# Designing a nanobody against an HNH domain-containing protein

The target is an HNH domain-containing protein from Actinomycetes.

Target sequence: MTAPSIWDEEFITNWDEPLTRVHVSGRSMGWCEWCGKEKASEKHHRINRSQGGKWHPANIIDLCSADHREVTVNPEWAQSVGLSIPGHPQISPSAVPVRNRPNRQPDLWLHDNYLPAGKNTR

Starting nanobody, numbered sequentially: QVQLVESGGGLVQPGGSLRLSCAASRSISSALMMGWYRQAPGKERESVASHIIRTRKFYADSVKGRFTISRDNAKNTVYLQMNSLKPEDTAVYYCTTLEDEDGLFSWGQGTQVTVSS

All structures and binding effects here are model predictions, and experiments might show something different.

## Trial 1

Problem: How does the starting binder respond to Met33→Tyr/Thr55→Tyr, in CDR1 and CDR2?

Solution: It ranks far worse, and the start stands. Met33 lies against target Gly26 and Met29, and Thr55 against target His23 and Tyr114. The variant has no reliable pose, so crowding by the two rings is only a guess.

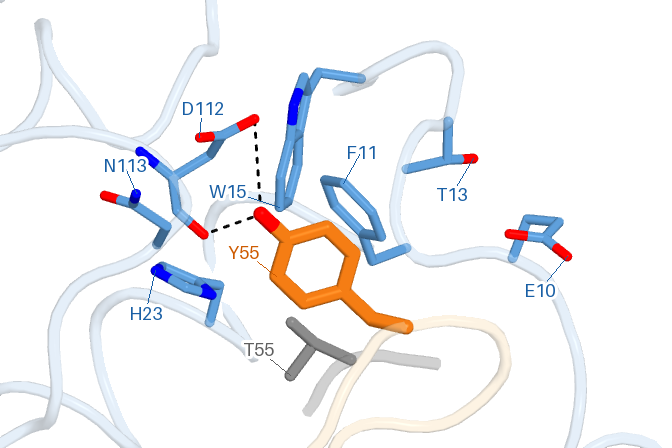
Thr55→Tyr near target His23 and Asn113, with the old side chain gray, the new one orange and target residues blue. Only one of the repeated predictions is pictured each time, with dashes for its possible hydrogen bonds; some don't hold up in repeat predictions, and the text doesn't count them.

## Trial 2

Problem: What do the conservative CDR3 substitutions Glu101→Asp/Phe105→Tyr do?

Solution: The modelled interface deteriorates sharply. Glu101 originally meets target Pro18, while Phe105 covers target Ser25, Met29 and Gly30. A shorter acid may lose its reach, or the added hydroxyl may not fit, but the pose is too uncertain to tell.

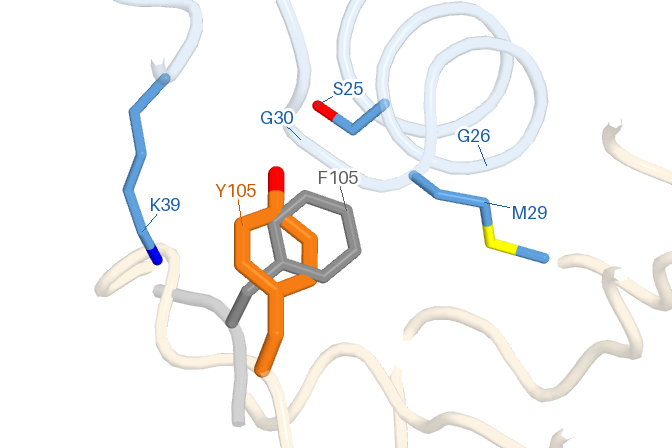
Phe105→Tyr beside target Ser25, Met29 and Gly30.

## Trial 3

Problem: Ser29→Phe/Glu101→Phe adds an aromatic ring to both CDR1 and CDR3. How does it fare?

Solution: The predicted loss is large. Binder Ser29 only grazes target Trp7, and Glu101 rests on target Pro18. Both target residues could in principle pair with a ring, yet no dependable complex emerges, and the old contacts do not explain why.

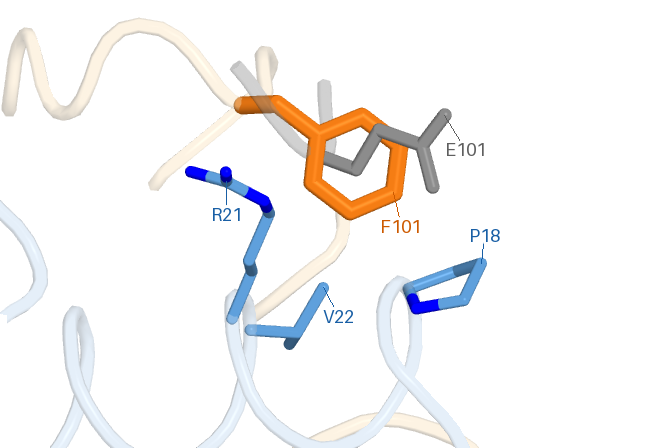
Glu101→Phe with target Pro18, Arg21 and Val22.

## Trial 4

Problem: What follows from Ala31→Phe/Met33→Gln, both in CDR1?

Solution: Binding is predicted to be much weaker, with no trustworthy pose. Ala31 hardly reaches target Ile6 and Trp7, whereas Met33 sits on target Gly26 and Met29. Glutamine's polar amide may suit that nonpolar patch poorly, or Phe31 may be too bulky.

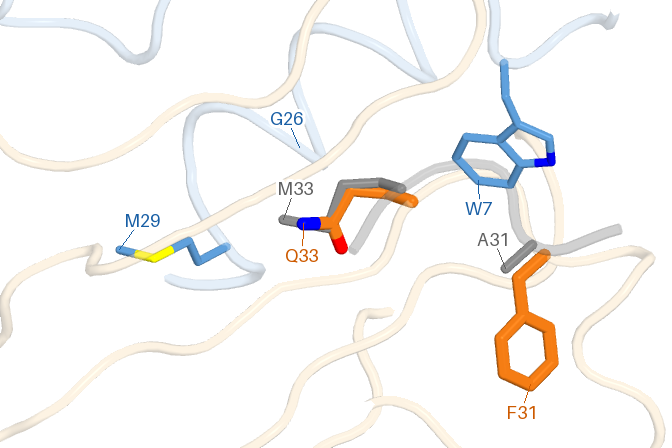
Ala31→Phe/Met33→Gln near target Trp7, Gly26 and Met29.

## Trial 5

Problem: Ile53→Phe/Leu98→Gln enlarges a CDR2 side chain and makes a CDR3 one polar. What is the result?

Solution: The variant ranks far worse and cannot be placed reliably. Ile53 nestles among target Ile6, Trp7 and Val22, and Leu98 touches target Val22 and Ser25. Both substitutions plausibly disturb the hydrophobic cluster around that valine.

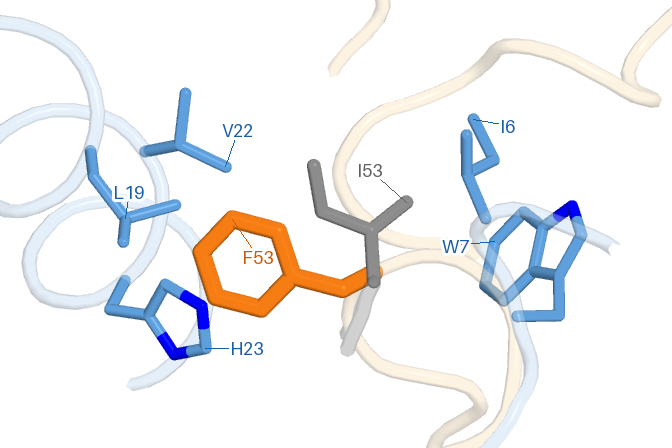
Ile53→Phe among target Ile6, Trp7 and Val22, with the variant laid onto the earlier design's pose.

## Trial 6

Problem: Ala31→Ile/Arg56→Pro enlarges a CDR1 side chain and removes a CDR2 charge. Which way does the prediction move?

Solution: The modelled interface improves, making this the best design so far. Ile31 settles against target Trp7, which alanine only brushed. Pro56 gives up arginine's salt bridge to target Glu9 but still touches that residue. Extra hydrophobic contact or a stiffer loop could account for the gain, though neither substitution is tested alone.

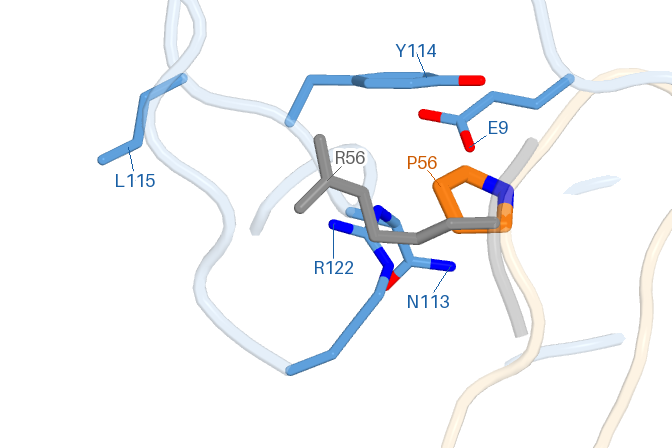
Arg56→Pro near target Glu9 and Tyr114.

## Trial 7

Problem: With Ile31 and Pro56 carried forward, what does Leu32→Phe/Ile53→Pro do in CDR1 and CDR2?

Solution: It brings a large predicted loss. Phe32 keeps leucine's contact with target Val22 and adds target Ile6, while Pro53 loses isoleucine's contact with Val22. The binder gains backbone hydrogen bonds to target Ser5 and Trp7, but Ile31 leaves Trp7 and Arg54 loses its backbone bonds to target Ile6 and Glu10. The new contacts apparently cannot replace the old.

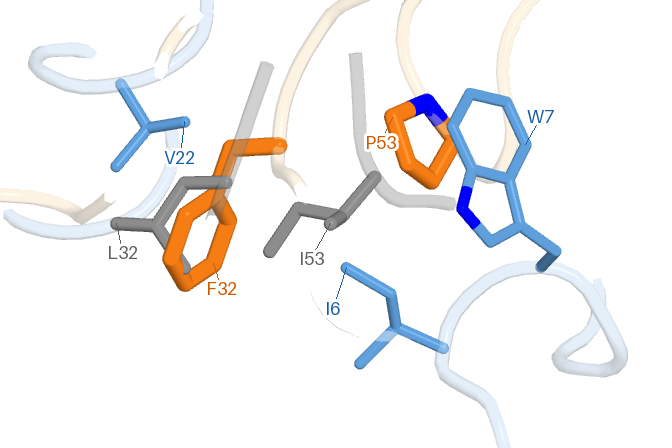
Leu32→Phe/Ile53→Pro around target Ile6, Trp7 and Val22.

## Trial 8

Problem: How do CDR1 and CDR2 take Leu32→Asn/Arg54→Pro?

Solution: The design ranks far worse, and its pose is uncertain. Leu32 normally touches target Val22, a poor partner for polar asparagine. Arg54 forms backbone hydrogen bonds with target Ile6 and Glu10, plus a salt bridge to Glu10. Proline has neither a backbone NH nor a charge, so either substitution could be responsible.

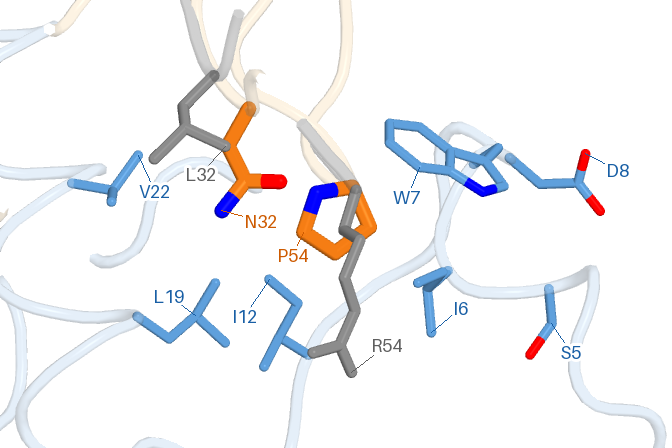
Leu32→Asn/Arg54→Pro near target Ile6, Ile12 and Val22.

## Trial 9

Problem: What happens when CDR2 receives Ile52→Gly/Phe58→His?

Solution: The modelled interface deteriorates greatly. Ile52 rests on target His23 and Gly26, whereas glycine only skims target Trp7 and Val22. His58 reaches target Arg27, where Phe58 had no consistent partner. However, the pose shifts, separating Ile31 from target Trp7 and Arg54 from target Glu10. Ile52 may help hold the loop in register.

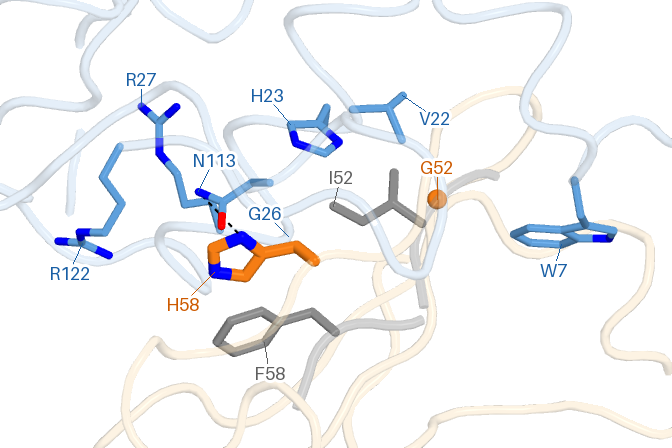
Ile52→Gly/Phe58→His with target His23, Gly26 and Arg27.

## Trial 10

Problem: What is the effect of Leu32→Tyr/Pro56→Val, in CDR1 and CDR2?

Solution: This variant is predicted to bind far more weakly and finds no convincing pose. Tyrosine may crowd Leu32's site on target Val22. Valine, replacing the proline beside target Glu9, could loosen the loop, although the starting design docks without a proline there.

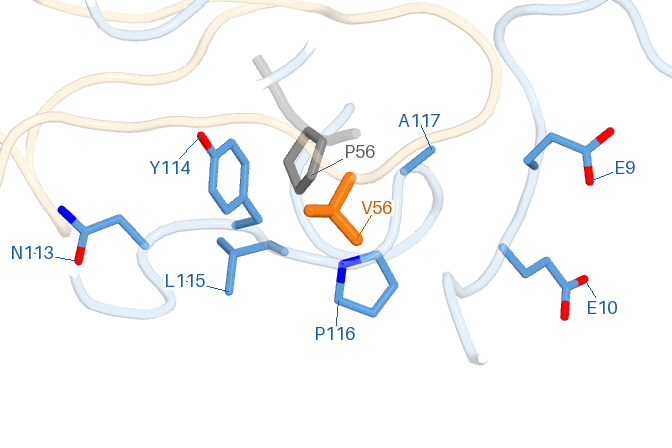
Pro56→Val near target Glu9 and Tyr114.

## Trial 11

Problem: Arg54→Thr/Phe105→Tyr pairs a CDR2 substitution with one in CDR3. How does it compare?

Solution: It ranks far below the best design so far, without a reliable pose. Threonine cannot make Arg54's salt bridge to target Glu10. Tyr105, replacing the ring over target Ser25, Met29 and Gly30, again accompanies a large loss, which is suggestive but does not isolate it.

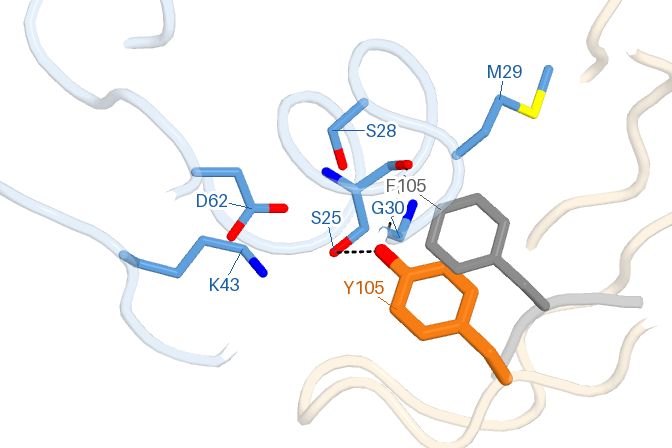
Phe105→Tyr with target Ser25, Ser28, Met29 and Gly30.

## Trial 12

Problem: What if CDR2 becomes more hydrophobic through His51→Ile/Arg54→Leu?

Solution: A large predicted loss follows, and the docking is unresolved. His51 lays its ring against target Trp7, and Arg54 contacts target Glu10 and Ile12. Leucine might suit Ile12, but it offers the glutamate no countercharge, and isoleucine lacks histidine's flat face.

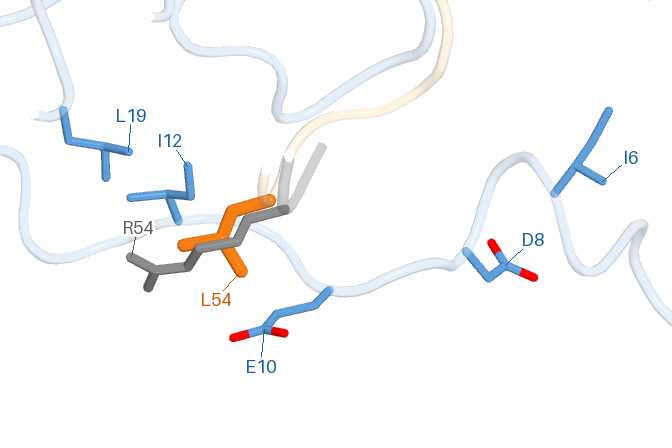
Arg54→Leu near target Glu10, Ile12 and Leu19.

## Trial 13

Problem: Phe58→Trp/Phe105→His exchanges one ring in CDR2 and another in CDR3. What changes?

Solution: The variant is predicted to bind more tightly and becomes the best design so far. His105 keeps phenylalanine's contacts with target Ser25, Met29 and Gly30, and adds hydrogen bonds to the backbone of Ser25 and Gly30. Trp58 merely grazes target Asn113, where Phe58 had no steady contact. The compact polar ring is the more tempting explanation, but the two effects are not separated.

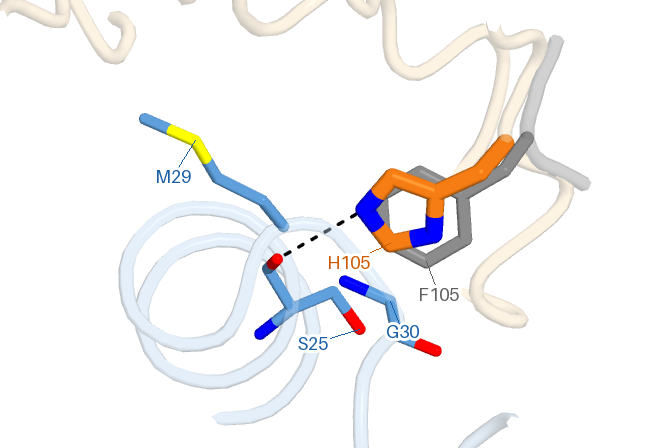
Phe105→His against target Ser25, Met29 and Gly30.

## Trial 14

Problem: With Trp58 and His105 also carried forward, how does His51→Lys/Arg54→Pro in CDR2 fare?

Solution: It ranks far worse. Lys51 preserves the contact with target Trp7 and hydrogen-bonds to its backbone. Pro54 still touches target Glu10 and Ile12 and keeps the backbone bond to Glu10. Gone are the salt bridge, the backbone bond to target Ile6 and the contact with target Leu19, while Ile53 leaves target Val22. These losses probably outweigh the added bond.

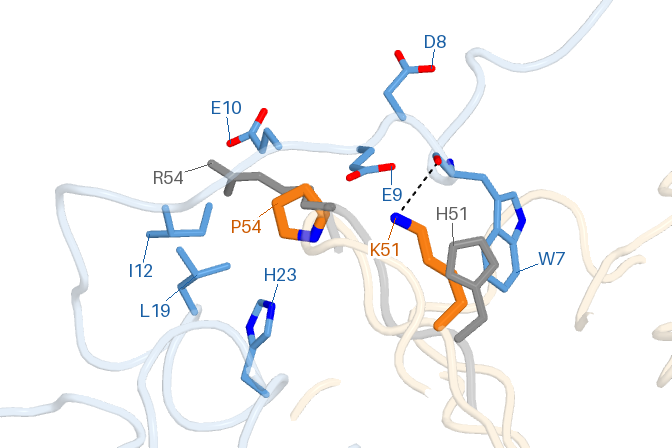
His51→Lys/Arg54→Pro with target Trp7, Glu10 and Ile12.

## Trial 15

Problem: What comes of Trp58→Arg/Leu98→Ile, in CDR2 and CDR3?

Solution: The ranking is essentially unchanged, so neither substitution is kept. Arg58 meets target Asn113 more fully than tryptophan did, while Ile98 retains target Ser25 but loses Val22. Elsewhere, Gly103 gains a backbone hydrogen bond to target Ser25, and Ile53 loses target Trp7 and Val22. Gains and losses may roughly cancel.

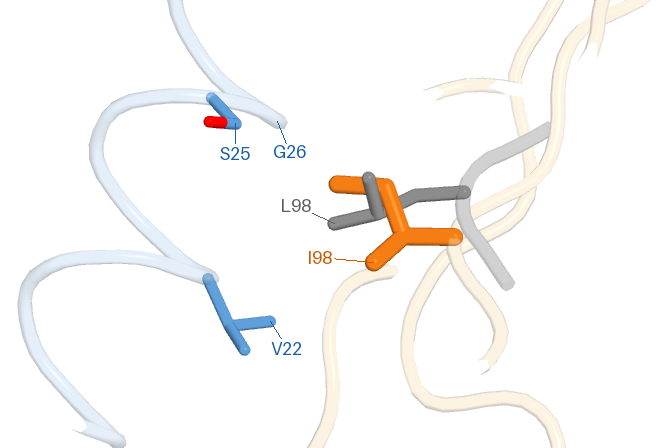
Leu98→Ile beside target Val22, Ser25 and Gly26.

## Trial 16

Problem: Leu32→Asp/Ile52→Glu puts acids into CDR1 and CDR2. How is the complex affected?

Solution: The modelled interface deteriorates severely, leaving no credible pose. Leu32 covers target Val22, and Ile52 covers target His23 and Gly26. Burying carboxylates there would probably cost hydration as well as hydrophobic contact.

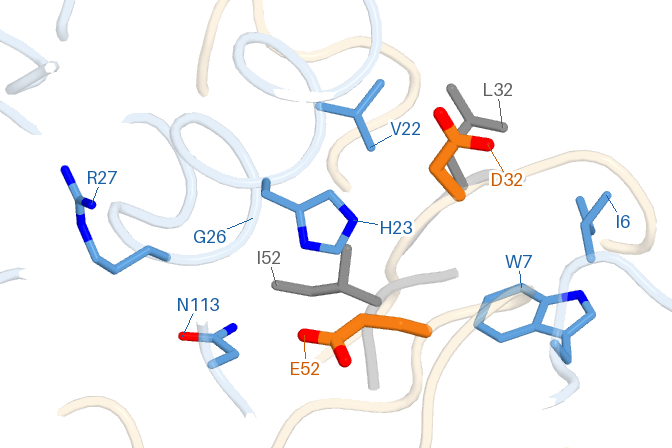
Leu32→Asp/Ile52→Glu near target Val22, His23 and Gly26, with the variant laid onto the earlier design's pose.

## Trial 17

Problem: Ile31→Val/Ile52→Pro keeps both the CDR1 and CDR2 sites nonpolar. What is the outcome?

Solution: Predicted binding is much weaker, and the pose is doubtful. Valine shortens the side chain touching target Trp7, while proline constrains the backbone facing target His23 and Gly26. Since even alanine at position 31 allows docking, Pro52 is the likelier cause, though this is unproven.

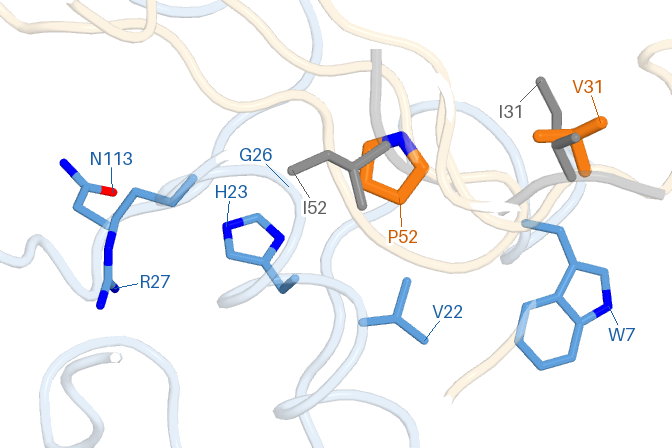
Ile31→Val/Ile52→Pro near target Trp7, His23 and Gly26.

## What this target wants

The overall best design comes from trial 13 and carries Ala31→Ile/Arg56→Pro/Phe58→Trp/Phe105→His. It ranks far better than the start, with a confidently predicted interface.

Final sequence: QVQLVESGGGLVQPGGSLRLSCAASRSISSILMMGWYRQAPGKERESVASHIIRTPKWYADSVKGRFTISRDNAKNTVYLQMNSLKPEDTAVYYCTTLEDEDGLHSWGQGTQVTVSS

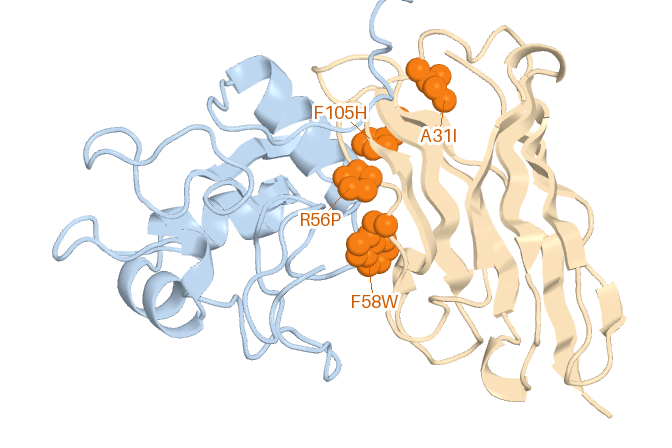
The final complex, with the target pale blue, the binder pale orange and side chains that differ from the start as orange spheres.

The predictions favor aliphatic side chains at binder positions 31, 32, 52, 53 and 98, covering target Ile6, Trp7 and the helix from Val22 to Gly26. His51 adds a ring against target Trp7. Arg54 supplies a positive charge for target Glu10 along with backbone hydrogen bonds, and every variant replacing it ranks far worse.

Around target Met29, the favored design keeps Met33 and the framework residues Tyr37 and Trp107, with a small hydrogen-bonding ring at position 105. Binder Glu44 and Arg45, both untested, add a salt bridge to target Lys37 and a hydrogen bond to the backbone of target Gly36. Position 56 accepts proline, and position 58 appears tolerant.

Because every substitution is tested in a pair, the warnings are inferences. The predictions argue against replacing Arg54, putting polar or aromatic residues at position 32, using glycine, proline or an acid at 52, reshaping Ile53, or placing tyrosine at 105.